# Side-chain replacements in a nanobody against an NAD(P)-binding protein

The target is an NAD(P)-binding protein from leotiomyceta.

Target sequence: MSSNTVVLITGASRGIGLGLTKSYLFRPNHIVIATTRRASESLTSLTHDPTSTLIVLTLDPSSATSTSTAFATLSSYNVSHIDIVLANAGLLSMAVAPVSTVDPAAVLEHFNVNTLGALHAFQSAWPFLRKAKAPKFVLLGSVLASIGGVEKRPVPLNAYGAGKVGAHYLVRKIHVENEGLVAFVVDPGRVASEGGKEAAKAFGLPEPPVSVQQSVDFIMAEIDKSTREQTGGRFVSIEGKDWEW

Starting nanobody, numbered sequentially like the target: QVQLQESGGGLVQAGGSLTLSCAVSGLKSSYSTIGWFRQAPGKEREFVAAISLSGGSTYYTDSVKGRFTISRDNAKNTVFLQMNSLKPEDTAVYYCAAGVMIWGGGVDEPGGYDYWGQGTQVTVSS

Modelled complex:
């Protein structure tokens, strides 16, 4: 008797999200739900294992109503549970400024997309996660939003850090509140996505050292191995150690 | 193009002093960090000291605290490592490195640094 593994990936039209979508679709017996803000030819043209299915949802992660409305359509696809949610949608602006001069509007924009976007995804997915046998909620996070590590990272990506740290906090609470759920944060590293390459050029950096596929392989391996006891509530990194929160 | 050139290495007796210099060119961001790392034969490259160019914050590994001082000139073109009370275990090739954005483990991890010099040998004889 076969059953499908149901994986939902937010921010799936490019970068790590597209790579995750593609790699899960190569696995047999998967339903992959990919979310995007706008129609995406990159998603709709993906090939996949003949036993696996792609569902594309359009939603605005900063809008609770847009997110809940999109999830309500899953019943029309006969989807009643979700095994894995990958909360990957996010915003990283290369607006570098110390706290004394950072633009409050940029902080709010990052908070709306990165923190509230993760909250909206969790709240809308929760009824589906509760019906899975071994549900997992995984946030794509970043060491740049670590509070405990700020002294070691002097570059002032403060709009991003302040706007993302709320999502890290929320995953810790999700873990504590839900004994049947594996919930953790994974930092994918500095990834050579199109956005990562553009950011590197803007700062005069060499290309990012982690390929999209290396990051995807790492994330999927961590999810496959994850348990509540070993992985839940942790901040896992591609560098082989947990980050300080 | 960013370039880093170390100088000031050499042979010195235990208890002696050396000053290493790192000449930095092509580095455009004032938020960059300059670090010193060292590698003894058969060992991995280890962190020694770093200085943030924007705030002047300094960082040291425990084994060199109180003996080594990192500093920079007013034009921020040269970073210095003053090494006092040298011990034979300080013998290594010393590398200067620049990190425009310190990603990952922080200023004390080599993976956060984007550009590296060729190294200068420091030998401390007993």
């Amino acid at each position: 008797m076969s059953s499908n593994t149901v994986v939902l990936i937010t921010g799936a039209s490019r970068g790590i999200g597209l790579g995750l979508t593609k790699s899960y679709l190569f696995r047999p017996n998967h339903i992959v739900i990919a979310t995007t803000r706008r129609a995406s030819e990159s998603l709709t043209s993906l090939t996949h294992d003949p036993t696996s299915t792609l569902i594309v949802l359009t939603l605005d992660p900063s809008s609770a109503t847009s997110t809940s409305t999109a999830f309500a359509t899953l019943s029309s696809y006969n989807v009643s549970h979700i095994d894995i949610v990958l909360a990957n949608a996010g915003l990283l602006s290369m607006a570098v400024a110390p706290v004394s001069t950072v633009d409050p509007a940029a902080v709010l924009e990052h908070f709306n997309v990165n923190t509230l976007g993760a909250l909206h995804a969790f709240q809308s997915a929760w009824p589906f996660l509760r019906k899975a046998k071994a549900p997992k909620f995984v946030l794509l996070g970043s060491v740049l939003a670590s509070i405990g590590g700020v002294e070691k990272r002097p570059v002032p990506l403060n709009a991003y850090g302040a706007g993302k740290v709320g999502a890290h906090y929320l995953v810790r609470k999700i873990h504590v509140e839900n004994e049947g759920l594996v919930a953790f944060v994974v930092d994918p590293g500095r990834v050579a996505s199109e956005g990562g390459k553009e950011a590197a050029k803007a700062f005069g950096l060499p290309e990012p050292p982690v390929s999209v596929q290396q990051s995807v392989d790492f994330i999927m391996a961590e999810i496959d191995k994850s348990t509540r006891e070993q992985t839940g509530g942790r901040f896992v990194s591609i560098e082989g150690k947990d980050w300080e929160w | 193009q960013v370039q880093l050139q170390e100088s000031g290495g050499g042979l010195v007796q235990a208890g002696g002093s050396l000053t290493l210099s790192c000449a930095v060119s092509g580095l455009k961001s004032s938020y960059s960090t300059i670090g010193w790392f060292r590698q003894a034969p058969g060992k991995e490259r280890e962190f020694v000291a770093a200085i943030s160019l924007s705030g002047g914050s300094t960082y040291y590994t425990d084994s060199v605290k109180g003996r080594f001082t990192i500093s920079r000139d007013n034009a921020k073109n040269t970073v210095f490592l003053q090494m006092n009370s040298l011990k034979p275990e300080d013998t290594a090739v010393y590398y200067c490195a620049a990190g425009v954005m310190i990603w990952g483990g922080g200023v004390d991890e080599p993976g956060g640094y984007d550009y590296w010099g060729q190294g200068t040998q420091v030998t401390v004889s007993s």

All structures and outcomes here are computed predictions, untested by experiment.

## Y115Q

In the binder's CDR3, Y115 hydrogen-bonds to the backbone of target G204 and rests against P206. Where does Y115Q land relative to the starting design, our first reference?

It is predicted to land far below, with no reliable placement on the target. Glutamine can still hydrogen-bond, so the loss may reflect tyrosine's reach and the flat ring it lays against proline.

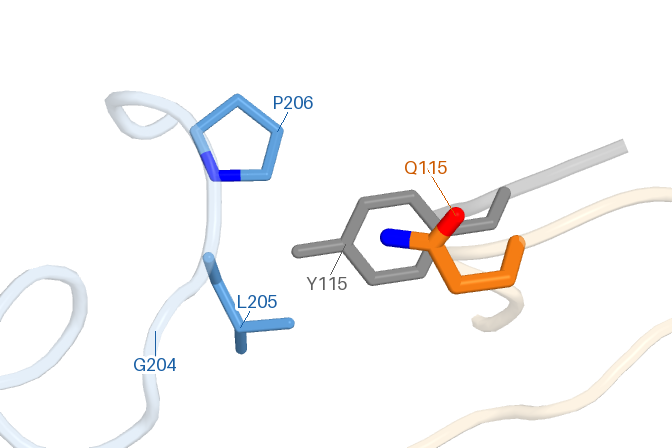
Y115Q beside target G204, L205 and P206, with the old side chain gray, the new one orange and target residues blue. Here and below, any dashes link polar atoms that lie close in one sampled model; the description keeps to bonds found in a majority of the models.

## V100Y/G106T

In CDR3, V100 contacts target F203 and L205, while G106 grazes K152 and R153. Is V100Y/G106T predicted to strengthen or weaken binding?

Neither: predicted binding stays about the same, and the reference stands. Y100 keeps both contacts and hydrogen-bonds to the F203 backbone, and T106 leans on target K152. However, binder M101 leaves F203 and L205, and binder G104 loses its hydrogen bond to target R153. Gains and losses may cancel.

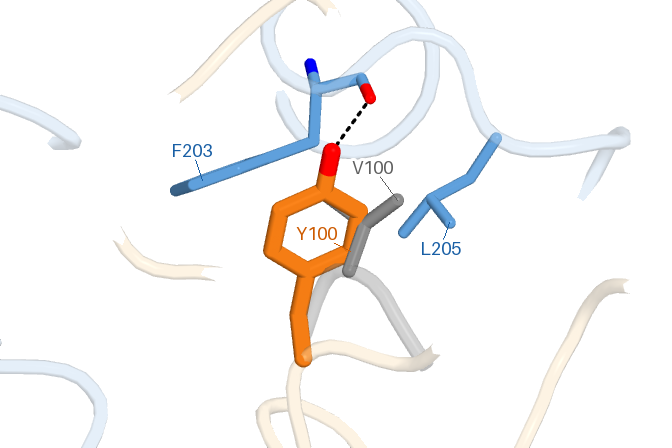
V100Y beside target F203 and L205.

## S57R/G111K

Neither S57 in CDR2 nor G111 in CDR3 has a lasting contact with the target. Does S57R/G111K loosen the binder's hold?

No, the predicted hold becomes firmer, and this variant becomes the reference. R57 forms a salt bridge with target E151, and K111 brushes target E239. Long, positive side chains plausibly suit these acidic neighbors, though neither replacement can take the credit alone.

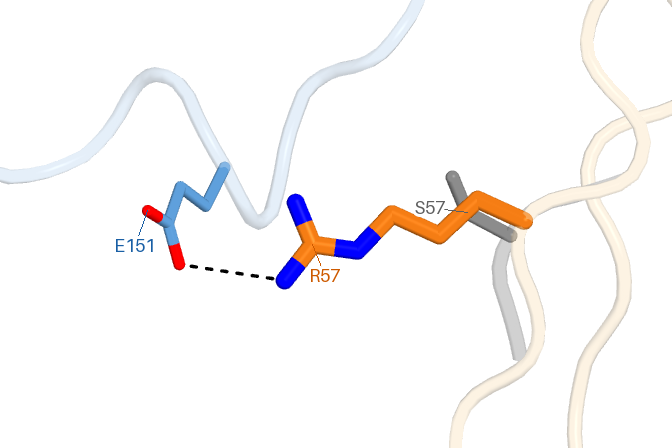
S57R beside target E151.

## Y31M/R57K

Y31 in CDR1 lies against target V96, V155 and P156, and binder R57 pairs with target E151. What does Y31M/R57K do to affinity?

It sharply reduces predicted affinity, leaving no trustworthy bound arrangement. Flexible methionine may poorly replace a ring on this nonpolar patch, but this variant cannot separate that from the change at 57.

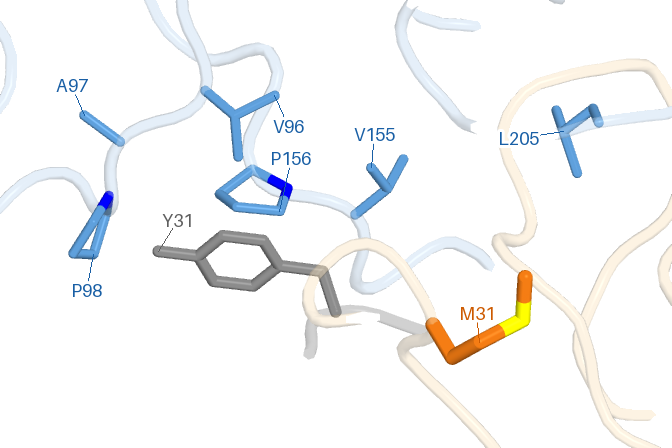
Y31M near target V96, V155 and P156.

## T33N/R57K

T33 in CDR1 only skims target P154, and binder R57 still bridges to target E151. Where does T33N/R57K land relative to the reference?

It is predicted to be on par and is not kept. N33 settles against P154, while K57 loses the salt bridge and hardly reaches E151. Unless N33 compensates, that bridge seems dispensable, which points to Y31M as the likelier cause of the previous drop.

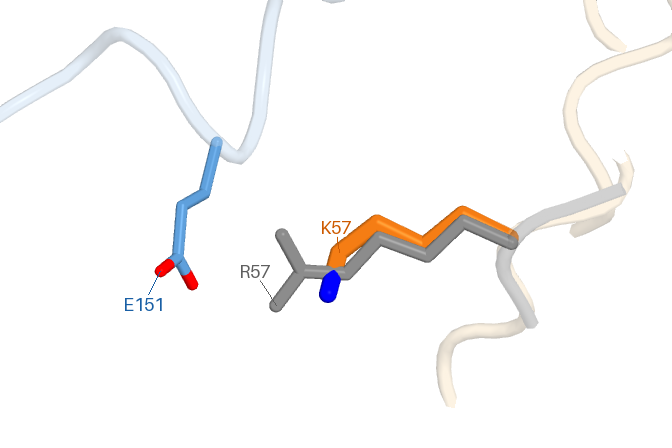
R57K beside target E151.

## P110V

P110 in CDR3 makes no consistent target contact. Is P110V predicted to strengthen or weaken binding?

It is predicted to strengthen it, and V110 joins the reference. Valine makes no consistent contact either, so contacts do not explain the gain. Removing proline's backbone constraint may let the loop sit more favorably.

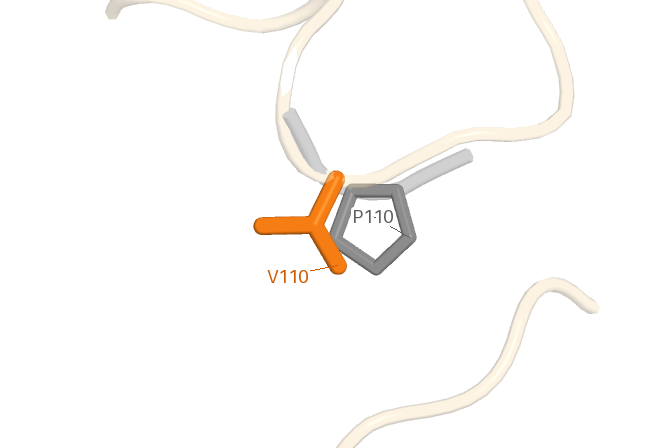
P110V, with no target residue close enough to be drawn.

## S52N

S52 in CDR2 lightly touches target P154. Does S52N loosen the binder's hold?

No, the predicted hold is essentially unaffected, and serine stays. N52 meets P154 more fully, but a polar amide probably gains little from proline's nonpolar ring.

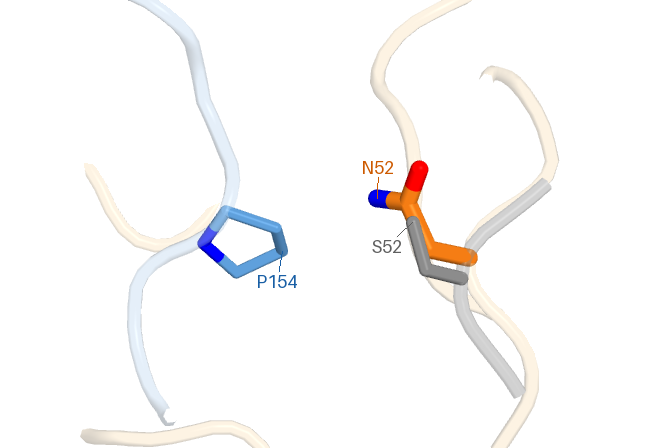
S52N beside target P154.

## Y31L/G105L

Binder Y31 covers target V96, V155 and P156, and G105 in CDR3 just reaches target R153. What does Y31L/G105L do to affinity?

Predicted affinity falls steeply, and the binder cannot be placed with confidence. Leucine may lack the breadth needed at 31, crowd the loop at 105, or both.

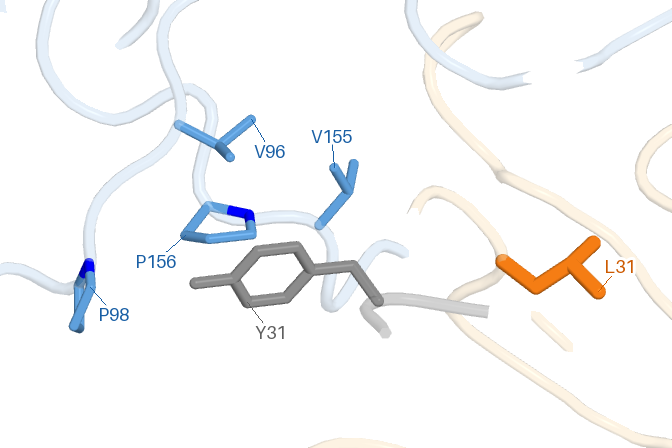
Y31L, laid onto the earlier design's pose, near target V96, P98, V155 and P156.

## S32A/V107L

S32 in CDR1 has no persistent target contact. V107 in CDR3 bonds backbone to backbone with target K152 and rests against K152 and P154. Where does S32A/V107L land relative to the reference?

It is predicted to land above, and both replacements are carried forward. A32 stays off the target and L107 keeps valine's contacts. Elsewhere, the backbones of binder W103 and G105 gain hydrogen bonds to target R153. Binder K28, Y59 and K111 give up, respectively, a contact with target G204, a hydrogen bond to E151 and a salt bridge with E239. The pair may help by seating CDR3 better around R153.

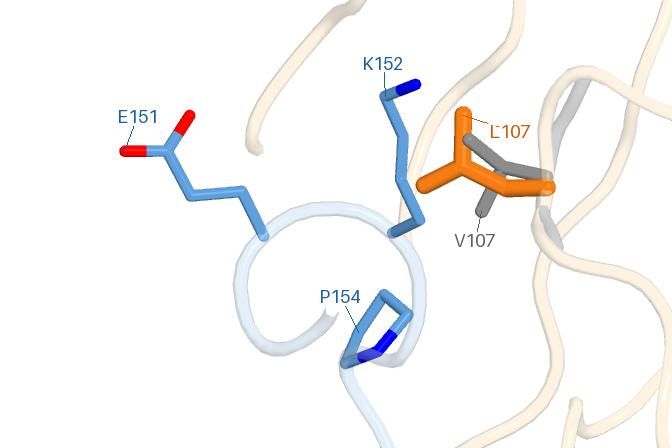
V107L beside target E151, K152 and P154.

## Y59R

Y59 in CDR2 now only brushes target E151 and P154. Is Y59R predicted to strengthen or weaken binding?

It is predicted to weaken it, so tyrosine stays. R59 skims target E151 and K152 without forming a salt bridge, and binder W103 and G105 lose their bonds to target R153. A positive charge near K152 may unsettle the neighboring CDR3.

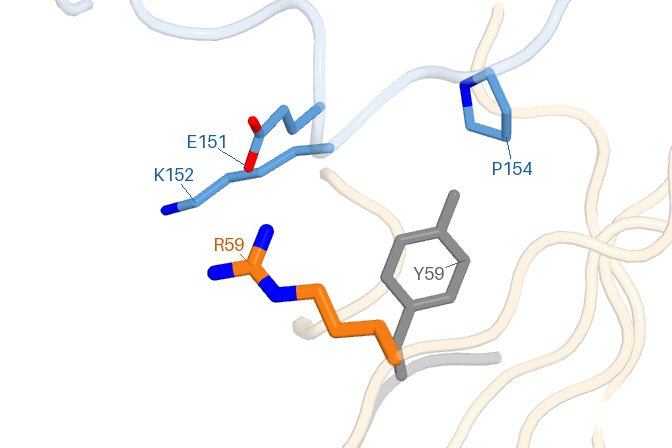
Y59R beside target E151, K152 and P154.

## M101D/W103M

In CDR3, M101 and W103 both hydrogen-bond through their backbones to target R153. M101 also lies against that arginine, while W103 spans target R190, A200, L205 and P208. Does M101D/W103M loosen the binder's hold?

Yes, the predicted hold is greatly reduced. D101 makes only glancing contacts, M103 retains just R190, and both lose their bonds to R153, as does binder G105. Aspartate may be poorly placed near target L144 and V155, and methionine probably cannot fill tryptophan's space.

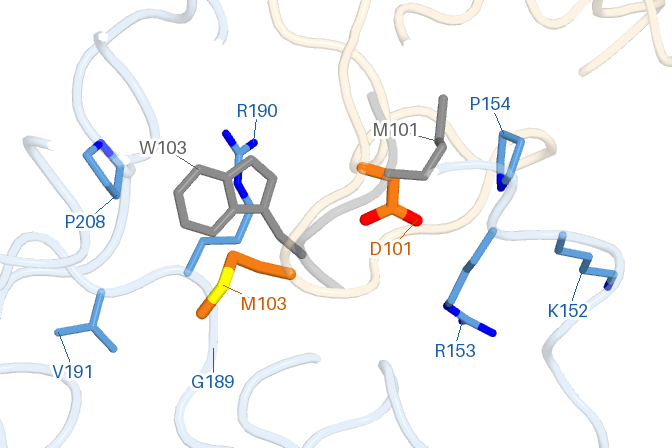
M101D/W103M among target K152, R153, P154, R190 and P208.

## Y31V

The binder's Y31 still sits against target V96, V155 and P156. What does Y31V alone do to affinity?

It lowers predicted affinity by a wide margin. V31 has no stable target contact, and binder S29, V100 and M101 lose contacts with target F203, V155 and R153, respectively. This isolates position 31: a small nonpolar side chain apparently cannot reach the patch or brace the nearby loops.

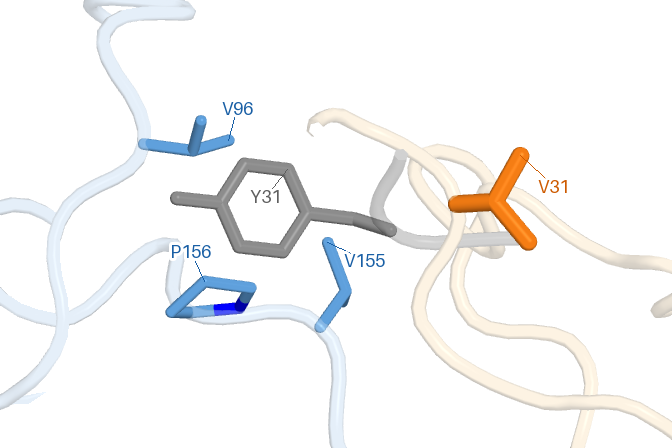
Y31V near target V96, V155 and P156.

## Y31F/I102F

Alongside binder Y31 on its patch, I102 in CDR3 nestles among target V155, L157, A199, F203 and L205. Where does Y31F/I102F land relative to the reference?

It is predicted to land far below. F31 keeps target V96 and P156 but loses V155. F102 gains target L144 but loses V155 and L205, and binder V100 comes away from V155 and F203. The larger ring at 102 may disturb the fit, or the hydroxyl at 31 may matter.

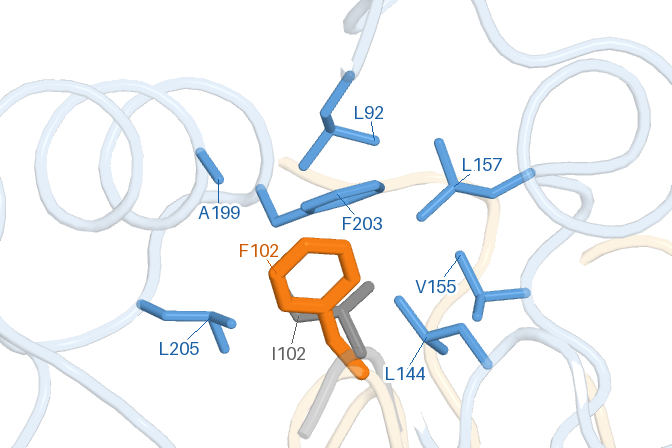
I102F among target L144, V155, L157, A199, F203 and L205.

## S29F/G105P

S29 in CDR1 contacts target F203, and the backbone of binder G105 hydrogen-bonds to target R153. Is S29F/G105P predicted to strengthen or weaken binding?

It is predicted to weaken it greatly. Both contacts survive, P105 adds one with target E239, and binder K111 regains its salt bridge there. Yet binder V100 loses target V155 and F203, and binder M101 no longer lies against R153. Either the bulk at 29 or the stiffness at 105 may shift CDR3.

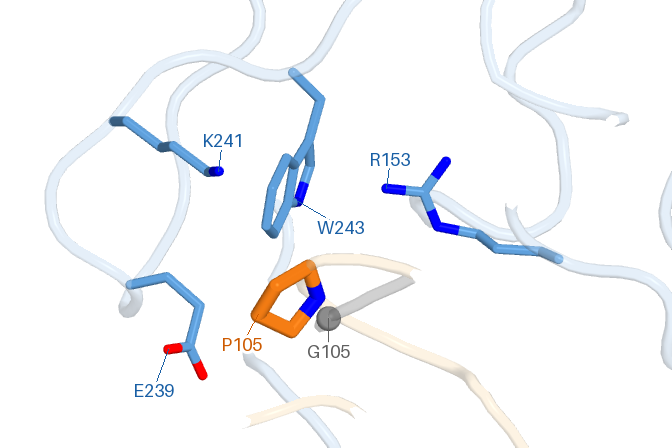
G105P near target R153, E239, K241 and W243.

## I102R/G104P

Binder I102 occupies the target's nonpolar pocket around L157 and F203, and the backbone of binder G104 bonds to target R153. Does I102R/G104P loosen the binder's hold?

Yes, the predicted hold is far weaker, with no dependable bound structure. Burying a charge in that pocket is probably costly, and proline forbids many backbone shapes open to glycine. Either could be responsible.

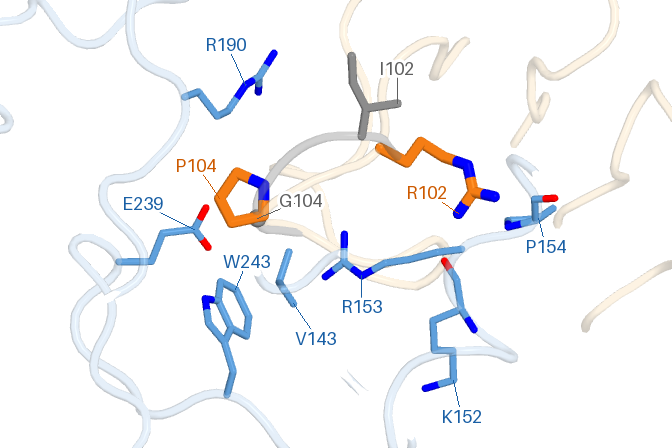
I102R/G104P, laid onto the earlier design's pose, near target V143, R153, R190, E239 and W243.

## G104E/D108H

In CDR3, G104 bonds to target R153, and D108 lies against target K152 in a salt bridge. What does G104E/D108H do to affinity?

It greatly reduces predicted affinity, and no convincing complex emerges. Histidine removes the negative partner of K152, while glutamate adds bulk where the loop may need glycine. Their effects cannot be separated.

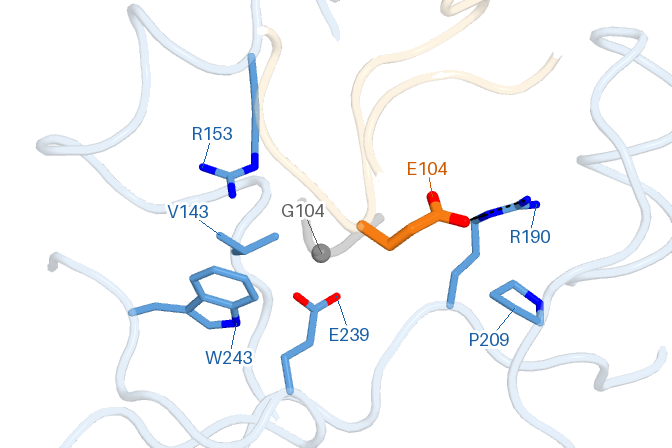
G104E near target V143, R153, R190, E239 and W243.

## The resulting design

The best design carries S32A/S57R/V107L/P110V/G111K. It is predicted to bind far better than the starting nanobody, with moderate confidence in the modelled interface.

Final sequence: QVQLQESGGGLVQAGGSLTLSCAVSGLKSSYATIGWFRQAPGKEREFVAAISLSGGRTYYTDSVKGRFTISRDNAKNTVFLQMNSLKPEDTAVYYCAAGVMIWGGGLDEVKGYDYWGQGTQVTVSS

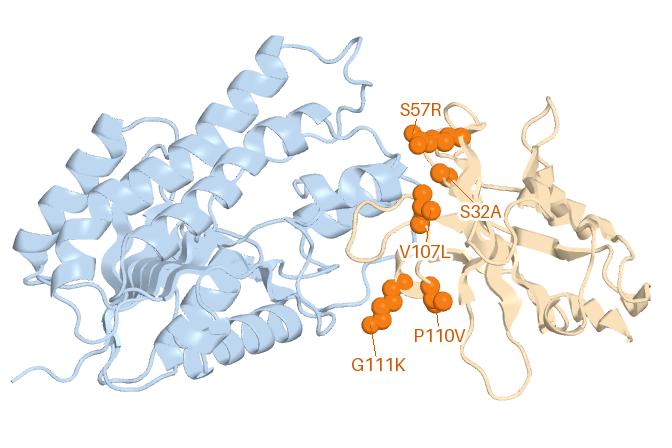
The final complex, with the target pale blue, the binder pale orange and side chains that differ from the start as orange spheres.

## What this target wants from a binder

The predictions favor tyrosine at binder positions 31 and 115, against the target's V96, V155 and P156 patch and its G204 to P206 loop. These are the clearest requirements, since single replacements at each cause large predicted losses.

The evidence for CDR3's core comes from paired replacements and is less certain. It favors branched nonpolar side chains at 100 and 102 near target V155, F203 and L205, although tyrosine at 100 is tolerated. It also favors M101, the broad ring of W103, and glycines at 104 and 105, whose backbones together hydrogen-bond to target R153. Binder L107 lies along target K152 and P154.

Around this core, acidic binder residues D108, E109 and D114 pair with target K152, K241 and R190, respectively. Binder A32, R57, V110 and K111 belong to the favored combination, though only V110 is shown to help on its own. R57 has no steady target contact in the final model, and K111 bonds to target R190 through its backbone.

The predictions argue against shrinking either tyrosine, placing arginine at 59, introducing charge at 101 or 102, and adding bulk or proline at 104 or 105. Extra contacts at the edge seem to count for little when the core loses its fit.